Designing a minibinder against Psb28, mutation by mutation

The target was Psb28, a photosystem II reaction center protein, here from Ochrophyta. Its binding site combined an exposed strand, a neighboring helix rich in aromatic residues, and a stretch near the end of the chain. The starting design, an 83-residue minibinder, paired one of its own strands with the exposed strand and laid its first helix against the target's helix.

The target sequence: MVIQIQLIEGKKETTIPLIKLTKSKNKQTGTATFVFIKPKTLMEKFSLKSITGVHLLWNNKKIVTNEVDLLFSEGQPFLVRALFIFKNPKEWFEFFSFMNAYSKETGFLISFHLINQEN

The starting design: MLVVVLKKGDKTRVYVMSKSELYDLFMNDLFEEYFEKNPGIRFKLDGRPVMVAYIDLDDDDDDDIITVTFIAVDGDEEFISNN

Folding the sequences together gives this model.
């Protein structure tokens, strides 16, 4: 079972992105924007020709975008920004399925200790 | 489970909810109604990373758009509602 993000095809990216979702209130259209700061797979061996798109992989499913920007700071690659476009509830549902699997794989759905004061 | 931070005006309310609950609020444009009906809690990280969802109810210059930002947060950060 494979649950990962790839910036370079075949290479697991372990850097956790910032993710911004924007959706129309009246339509089921919107975007997910993924931002990777100094992603490890690019920082290990830099090659612009190796970036083929950003792939979200989970449970034999895949979401892919070619809407990818590479930003440089001081001549060094420093940020990758990827834009996913969703046009209907089915695409949103699949994206949230990825988010759930990815969160579990990376450990972000961990047990936590609640402090209940004056609630 | 997710940590969800909703902001409106001078108020910040922190919640813990499932991904399916967040999905329903997002897809049905229910964040403001949820904010108004539900007081926030106090939440402290246990040193493991969590994904935190941020929604600013006042940040929308376009009335037709909902924005949610997910940020990975780790350490011993504490989230406090001012209901």

All structures and outcomes here came from computational prediction, and none was tested experimentally. A script chose the mutations, always in the binder, and each candidate was built on and compared with the best design so far, called the template.

The first candidate was M27V. M27, on the binder's first helix, rested against the target's K23, P89 and W92. The mutation shifted predicted binding far in the unfavorable direction. Valine made a backbone hydrogen bond to K23 but lost the packing, and the binder's Y23 came off the target's W92 and F93. A short, branched side chain probably could not reach as methionine did.

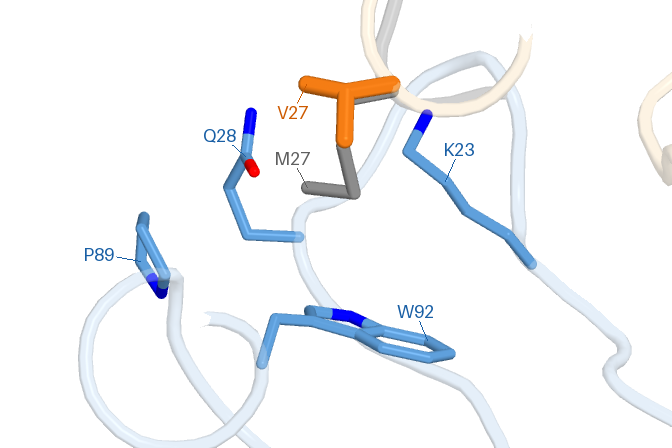
M27V near the target's K23, P89 and W92, with the old side chain in gray, the new one in orange and target residues in blue. In every panel, a dashed line is a polar contact in that particular model; some don't hold up in repeat predictions, and the text doesn't count them.

Next came F70D, in the binder's pairing strand. F70 made a backbone hydrogen bond with the target's I19 and packed against I19, L21 and M99. The result was much weaker predicted binding. No reliable bound arrangement emerged, likely because burying a charge among hydrophobic side chains is costly.

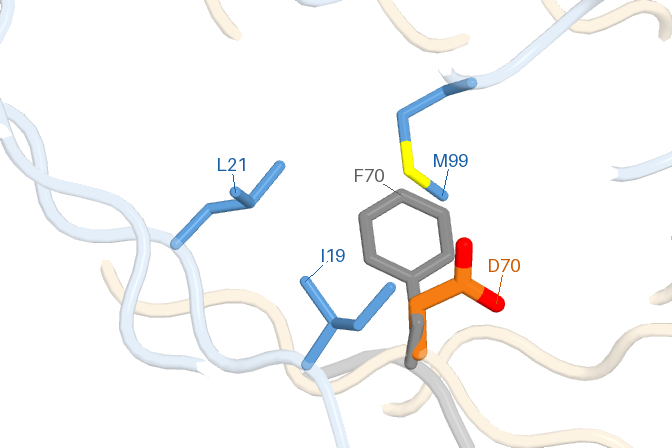
F70D beside the target's I19, L21 and M99.

F43H/F70Y changed that same phenylalanine along with F43, which touched the target's L114 from the binder's third strand. The computed effect on binding was strongly unfavorable. The model could not place the binder with confidence. Both mutations put polar atoms into greasy contacts, and either could have been responsible.

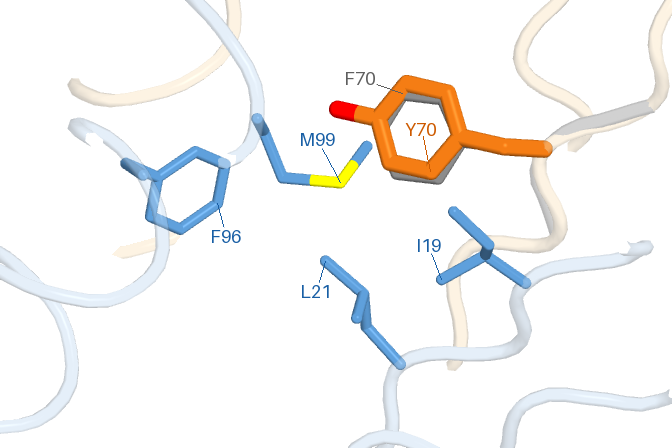
F70Y among the target's I19, L21, F96 and M99.

I41N altered a binder loop residue that leaned on the target's last residue, N119. When it was modeled, the complex was about as stable as before. Asparagine touched the target's L114 instead, and the binder's K44 gained a backbone hydrogen bond with the target's H113. This peripheral contact seemed interchangeable, and the template stayed.

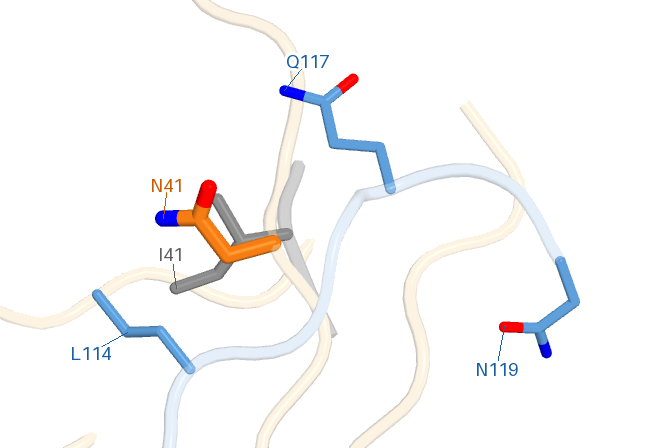
I41N with the target's L114, Q117 and N119.

F26Y/I41V paired another change to that loop with one at F26, a binder helix residue nestled among the target's L21, K23, W92 and F96. Against the template, it likely lost on binding by a wide margin. It had no convincing docked position. Since position 41 had tolerated asparagine, suspicion fell on tyrosine's hydroxyl in a largely nonpolar pocket, though it was not tested alone.

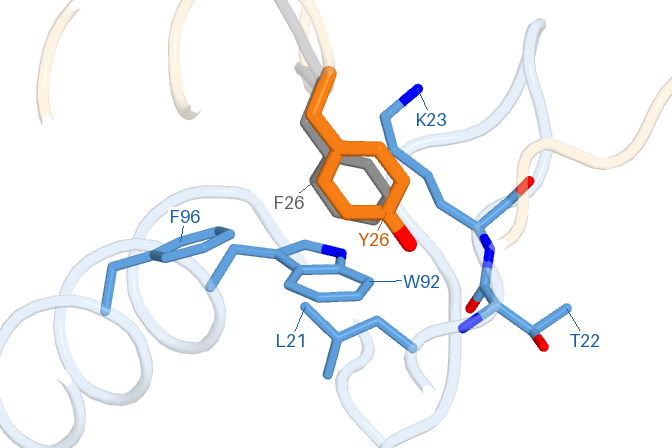
F26Y facing the target's L21, K23, W92 and F96.

D29W replaced an aspartate that lay against the target's K25, in the loop after the binder's helix. Predicted binding deteriorated sharply. The model settled on no trustworthy complex, perhaps because the bulky indole fitted poorly beside the target's polar, lysine-rich turn.

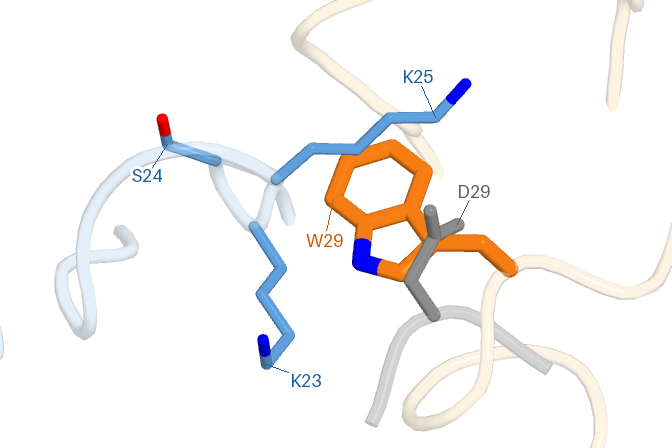
D29W next to the target's K23, S24 and K25.

F26W/G40T enlarged both the binder's pocket-filling F26 and a loop glycine that only grazed the target's N119. Together they pushed modeled binding heavily in the unfavorable direction. There was no dependable structure to inspect. Tryptophan may have overfilled the pocket, or threonine may have strained a loop that needed glycine's flexibility.

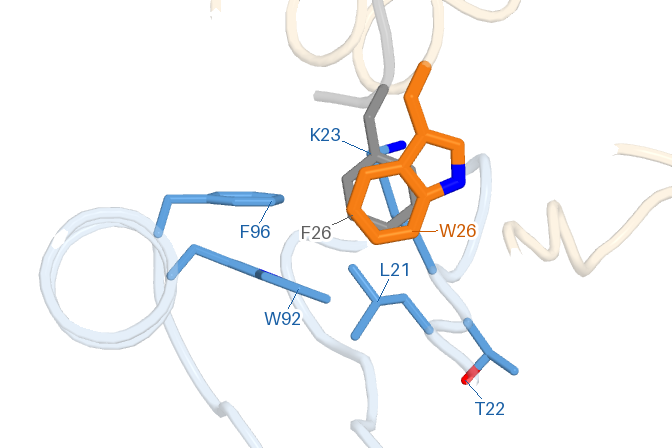
F26W with the target's L21, K23, W92 and F96.

V68W sat in the middle of the binder's pairing strand, where valine shared a backbone hydrogen bond with the target's L21. It produced far weaker binding in the prediction. The binder's placement became uncertain, and a plausible reason was that so large a ring left the strands no room to meet.

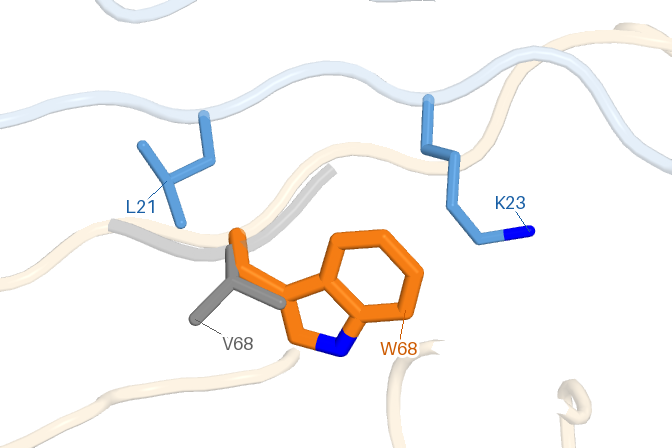
V68W opposite the target's L21 and K23.

D29N/K44R made two conservative swaps, at the aspartate beside the target's K25 and at a third-strand lysine that brushed the target's H113. The predicted effect on binding was favorable, and this became the template. N29 kept the packing on K25 and hydrogen bonded to the target's K23 and to the backbone of K25, while R44 held no lasting contact. An amide can both donate and accept hydrogen bonds, making N29 the likelier contributor, though the pair was not separated.

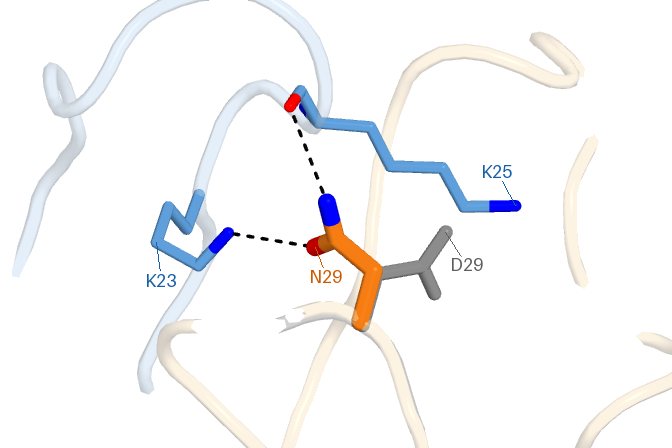
D29N alongside the target's K23 and K25.

N29Y/M51I replaced that newly hydrogen-bonded asparagine and a fourth-strand methionine resting on the target's F108. The modeled complex was greatly destabilized. Y29 still bonded to the target's K23 and reached S24, and I51 still touched F108, but the binder shifted and its helix lost several contacts. As with tryptophan earlier, a big ring at position 29 may have been hard to accommodate.

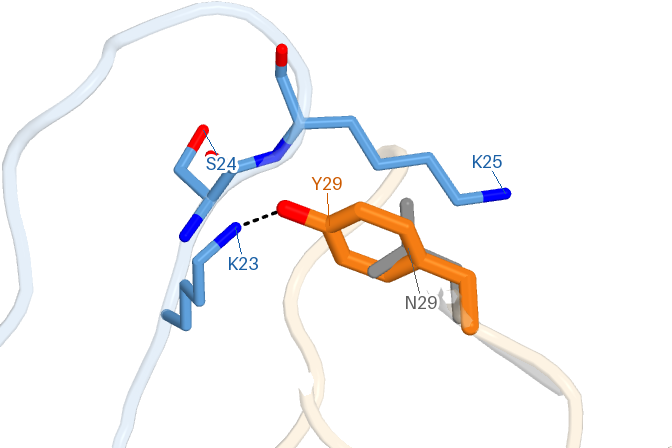
N29Y with the target's K23, S24 and K25.

I66Y/T69F put two aromatics on the binder's pairing strand. I66 had a backbone hydrogen bond with the target's K23 and packed on K25, while T69 touched the target's L18. This candidate likely lost to the template on binding. Y66 preserved isoleucine's contacts, but F69 moved from L18 to the target's K20, and the binder's T67 lost a hydrogen bond to the target's T22. The added bulk may have disturbed the fit along the strand.

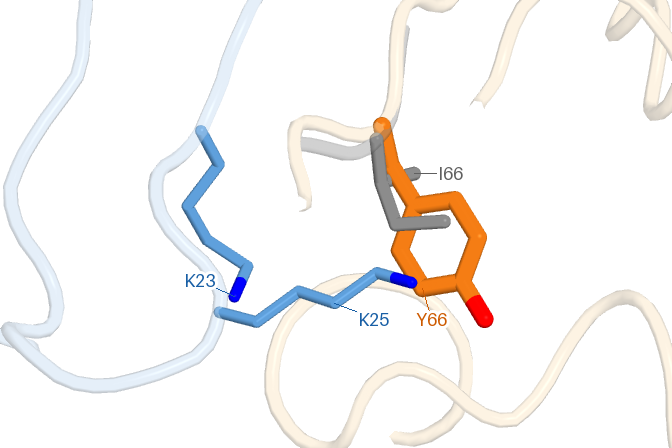
I66Y against the target's K23 and K25.

V3L/R44K lengthened a valine that touched the target's F112 from the binder's first strand, and restored lysine at position 44, where arginine had no regular partner. Predicted binding improved, and both mutations were carried forward. L3 packed on the target's I110, while K44 stayed unengaged. The binder's Y23 traded packing on the target's F93 for a hydrogen bond to N100. Leucine's extra reach toward a hydrophobic patch was a plausible but unisolated cause.

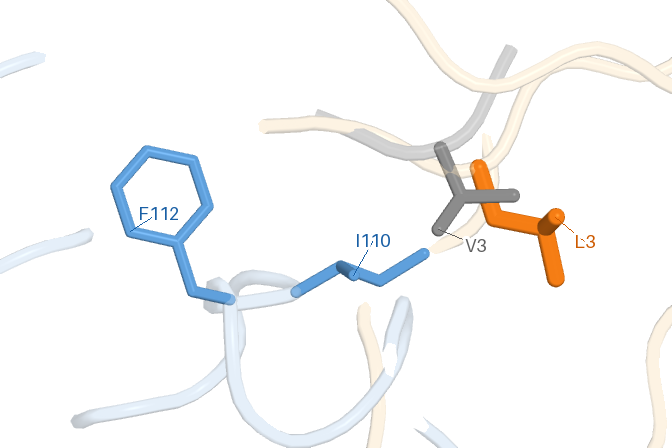
V3L near the target's I110 and F112.

Y23A/D46Y trimmed that helix tyrosine, which packed on the target's F96 and bonded to N100, and changed a binder loop aspartate with no consistent target contact. The pair shifted computed binding unfavorably. A23 still touched F96 but lacked the hydrogen bond, and Y46 found no partner. Losing the ring's broad surface probably mattered more than the change in the loop.

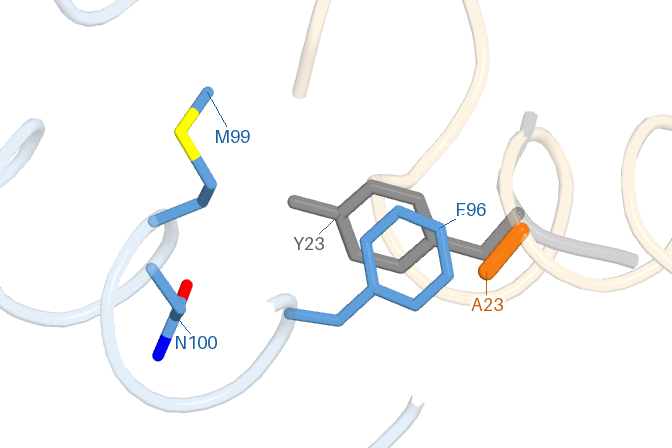
Y23A facing the target's F96, M99 and N100.

V16A/F26V shrank two binder residues: V16, on the second strand and without a stable target contact, and F26, in its pocket. Much weaker binding was predicted. A16 picked up the target's F112, but V26 kept only the target's K23 and F96, losing L21 and W92. An underfilled pocket was the likely problem.

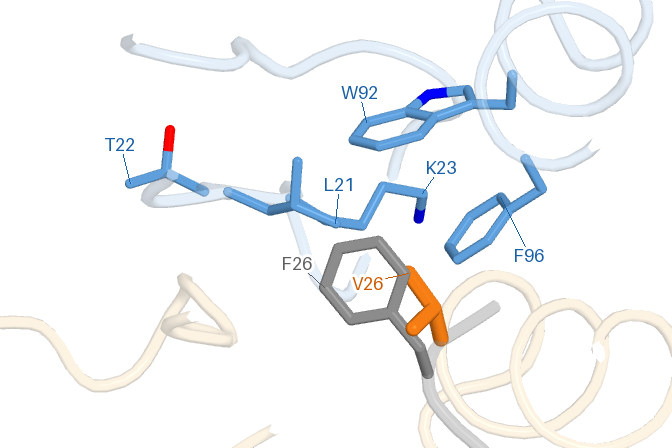
F26V among the target's L21, K23, W92 and F96.

F70W enlarged the binder ring that packed on the target's I19, L21 and M99. Its predicted effect on binding was severely unfavorable. W70 kept the backbone hydrogen bond and the M99 contact but no longer packed on I19 or L21. Alongside the aspartate and tyrosine results, this suggested a site selective for shape as well as hydrophobicity.

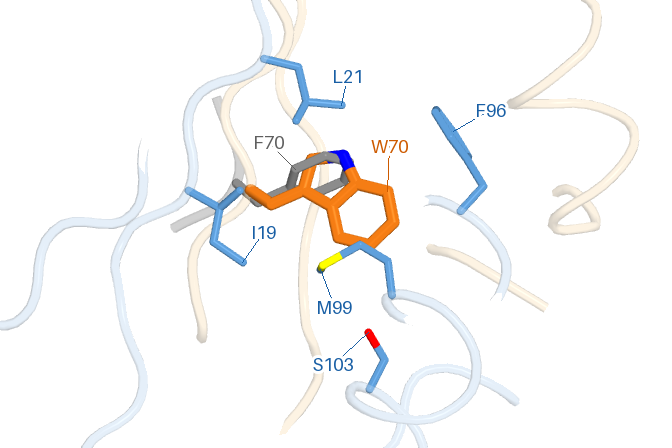
F70W with the target's I19, L21, F96 and M99.

L3N/K44P replaced the binder leucine on the target's I110 and the lysine that had no firm target contact. In the model, the complex was heavily destabilized. Neither new residue engaged the target, the binder moved, and its P49 left the target's F108. Asparagine gave up a hydrophobic contact and proline tends to disrupt strands, so both could have contributed.

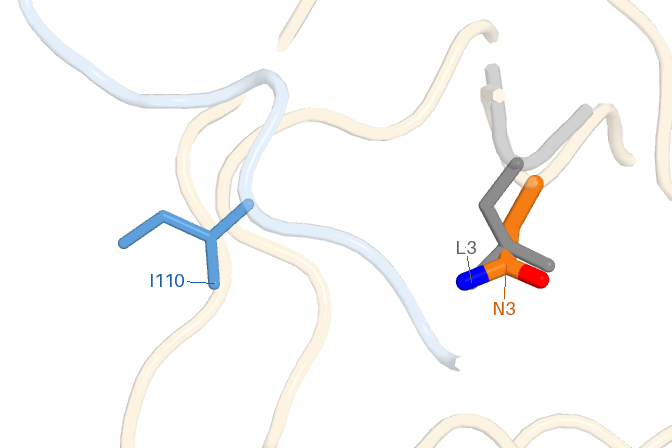
L3N beside the target's I110.

K19F changed a lysine near the start of the binder's helix that packed on the target's N100. It likely won on binding, and it became the template. F19 touched the target's M99, N100, S103 and L109. The binder's L22 gained the target's F96, and its Y23 exchanged the bond to N100 for one to the backbone of the target's P89, also packing on W92. This lone mutation probably worked by covering hydrophobic surface that lysine had left unused.

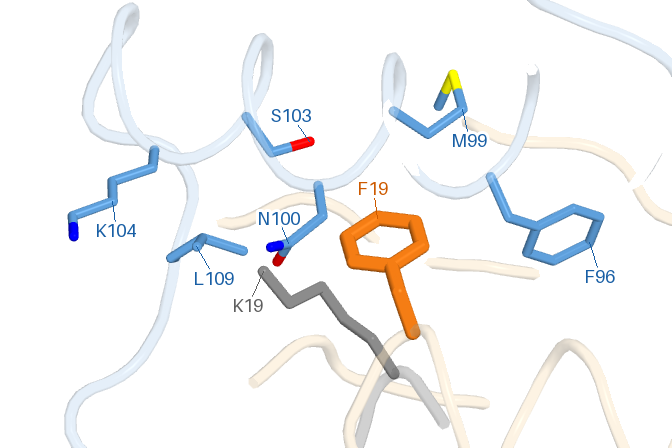
K19F near the target's M99, N100, S103 and L109.

F26I/M51K altered the binder's pocket phenylalanine and its M51, which packed on the target's F108 and shared a backbone hydrogen bond with it. Relative to the template, modeled binding deteriorated. Like valine, I26 missed the target's L21 and W92. K51 still touched F108 but lost that bond, making one to the backbone of the target's P17. Incomplete filling of the pocket again offered an explanation, though the lysine may have shared the blame.

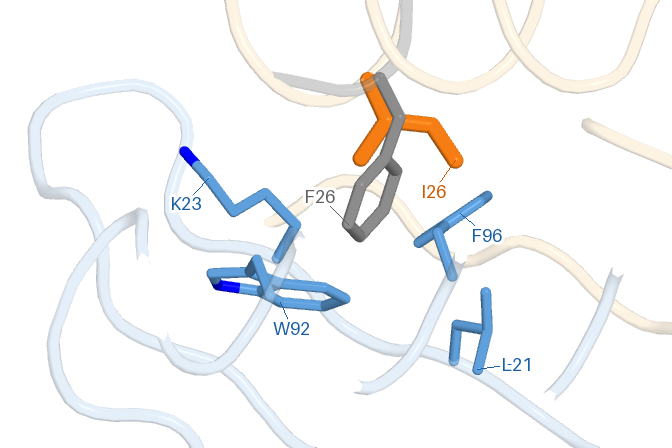
F26I with the target's L21, K23, W92 and F96.

L22I/F26M changed two binder helix residues, L22 on the target's F96 and F26 in the pocket. Predicted binding remained about where it was, so the template was kept. I22 held on to F96, and M26 retained the target's K23, W92 and F96, missing only L21. Long, flexible methionine apparently reached W92 where the branched side chains could not.

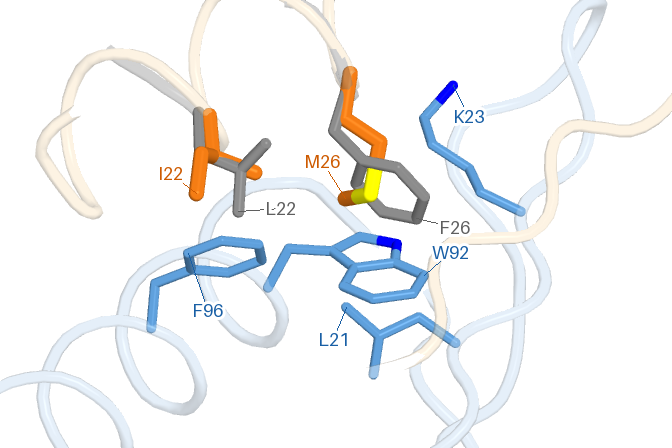
L22I/F26M against the target's L21, K23, W92 and F96.

The best design overall was the K19F candidate, which differed from the start by V3L/K19F/D29N. It was predicted to bind far better than the starting design, with a confidently modeled interface.

The final sequence: MLLVVLKKGDKTRVYVMSFSELYDLFMNNLFEEYFEKNPGIRFKLDGRPVMVAYIDLDDDDDDDIITVTFIAVDGDEEFISNN

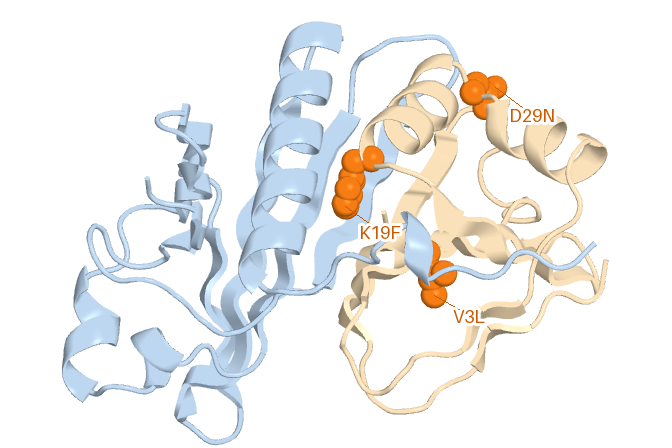
The whole final complex, with the target in pale blue, the binder in pale orange and the side chains changed by V3L/K19F/D29N as orange spheres.

The predictions favored a binder whose D64, I66, V68 and F70 paired through their backbones with the target's K25, K23, L21 and I19, respectively. On that strand they preferred compact valine at 68 and phenylalanine at 70, where charge and extra size both fared badly. Adding aromatics at 66 and 69 together was also unfavorable.

On the binder's helix, they favored substantial hydrophobic side chains: phenylalanine at 19 against the target's M99 and L109, and tyrosine at 23 and methionine at 27 around the target's P89 and W92. Position 26 did best with phenylalanine, or methionine alongside L22I, reaching both W92 and F96 of the target. Candidates with larger rings or shorter, branched side chains there all lost ground, although each carried a second mutation.

At the edges, the favored designs had leucine at binder position 3 against the target's I110, and a small polar asparagine at 29 beside the target's K25, even though its hydrogen bonds did not persist in the final model. The predictions argued against big aromatics at 29, polar groups in the hydrophobic pockets, and trimming the helix side chains that reached into the target's aromatic patch.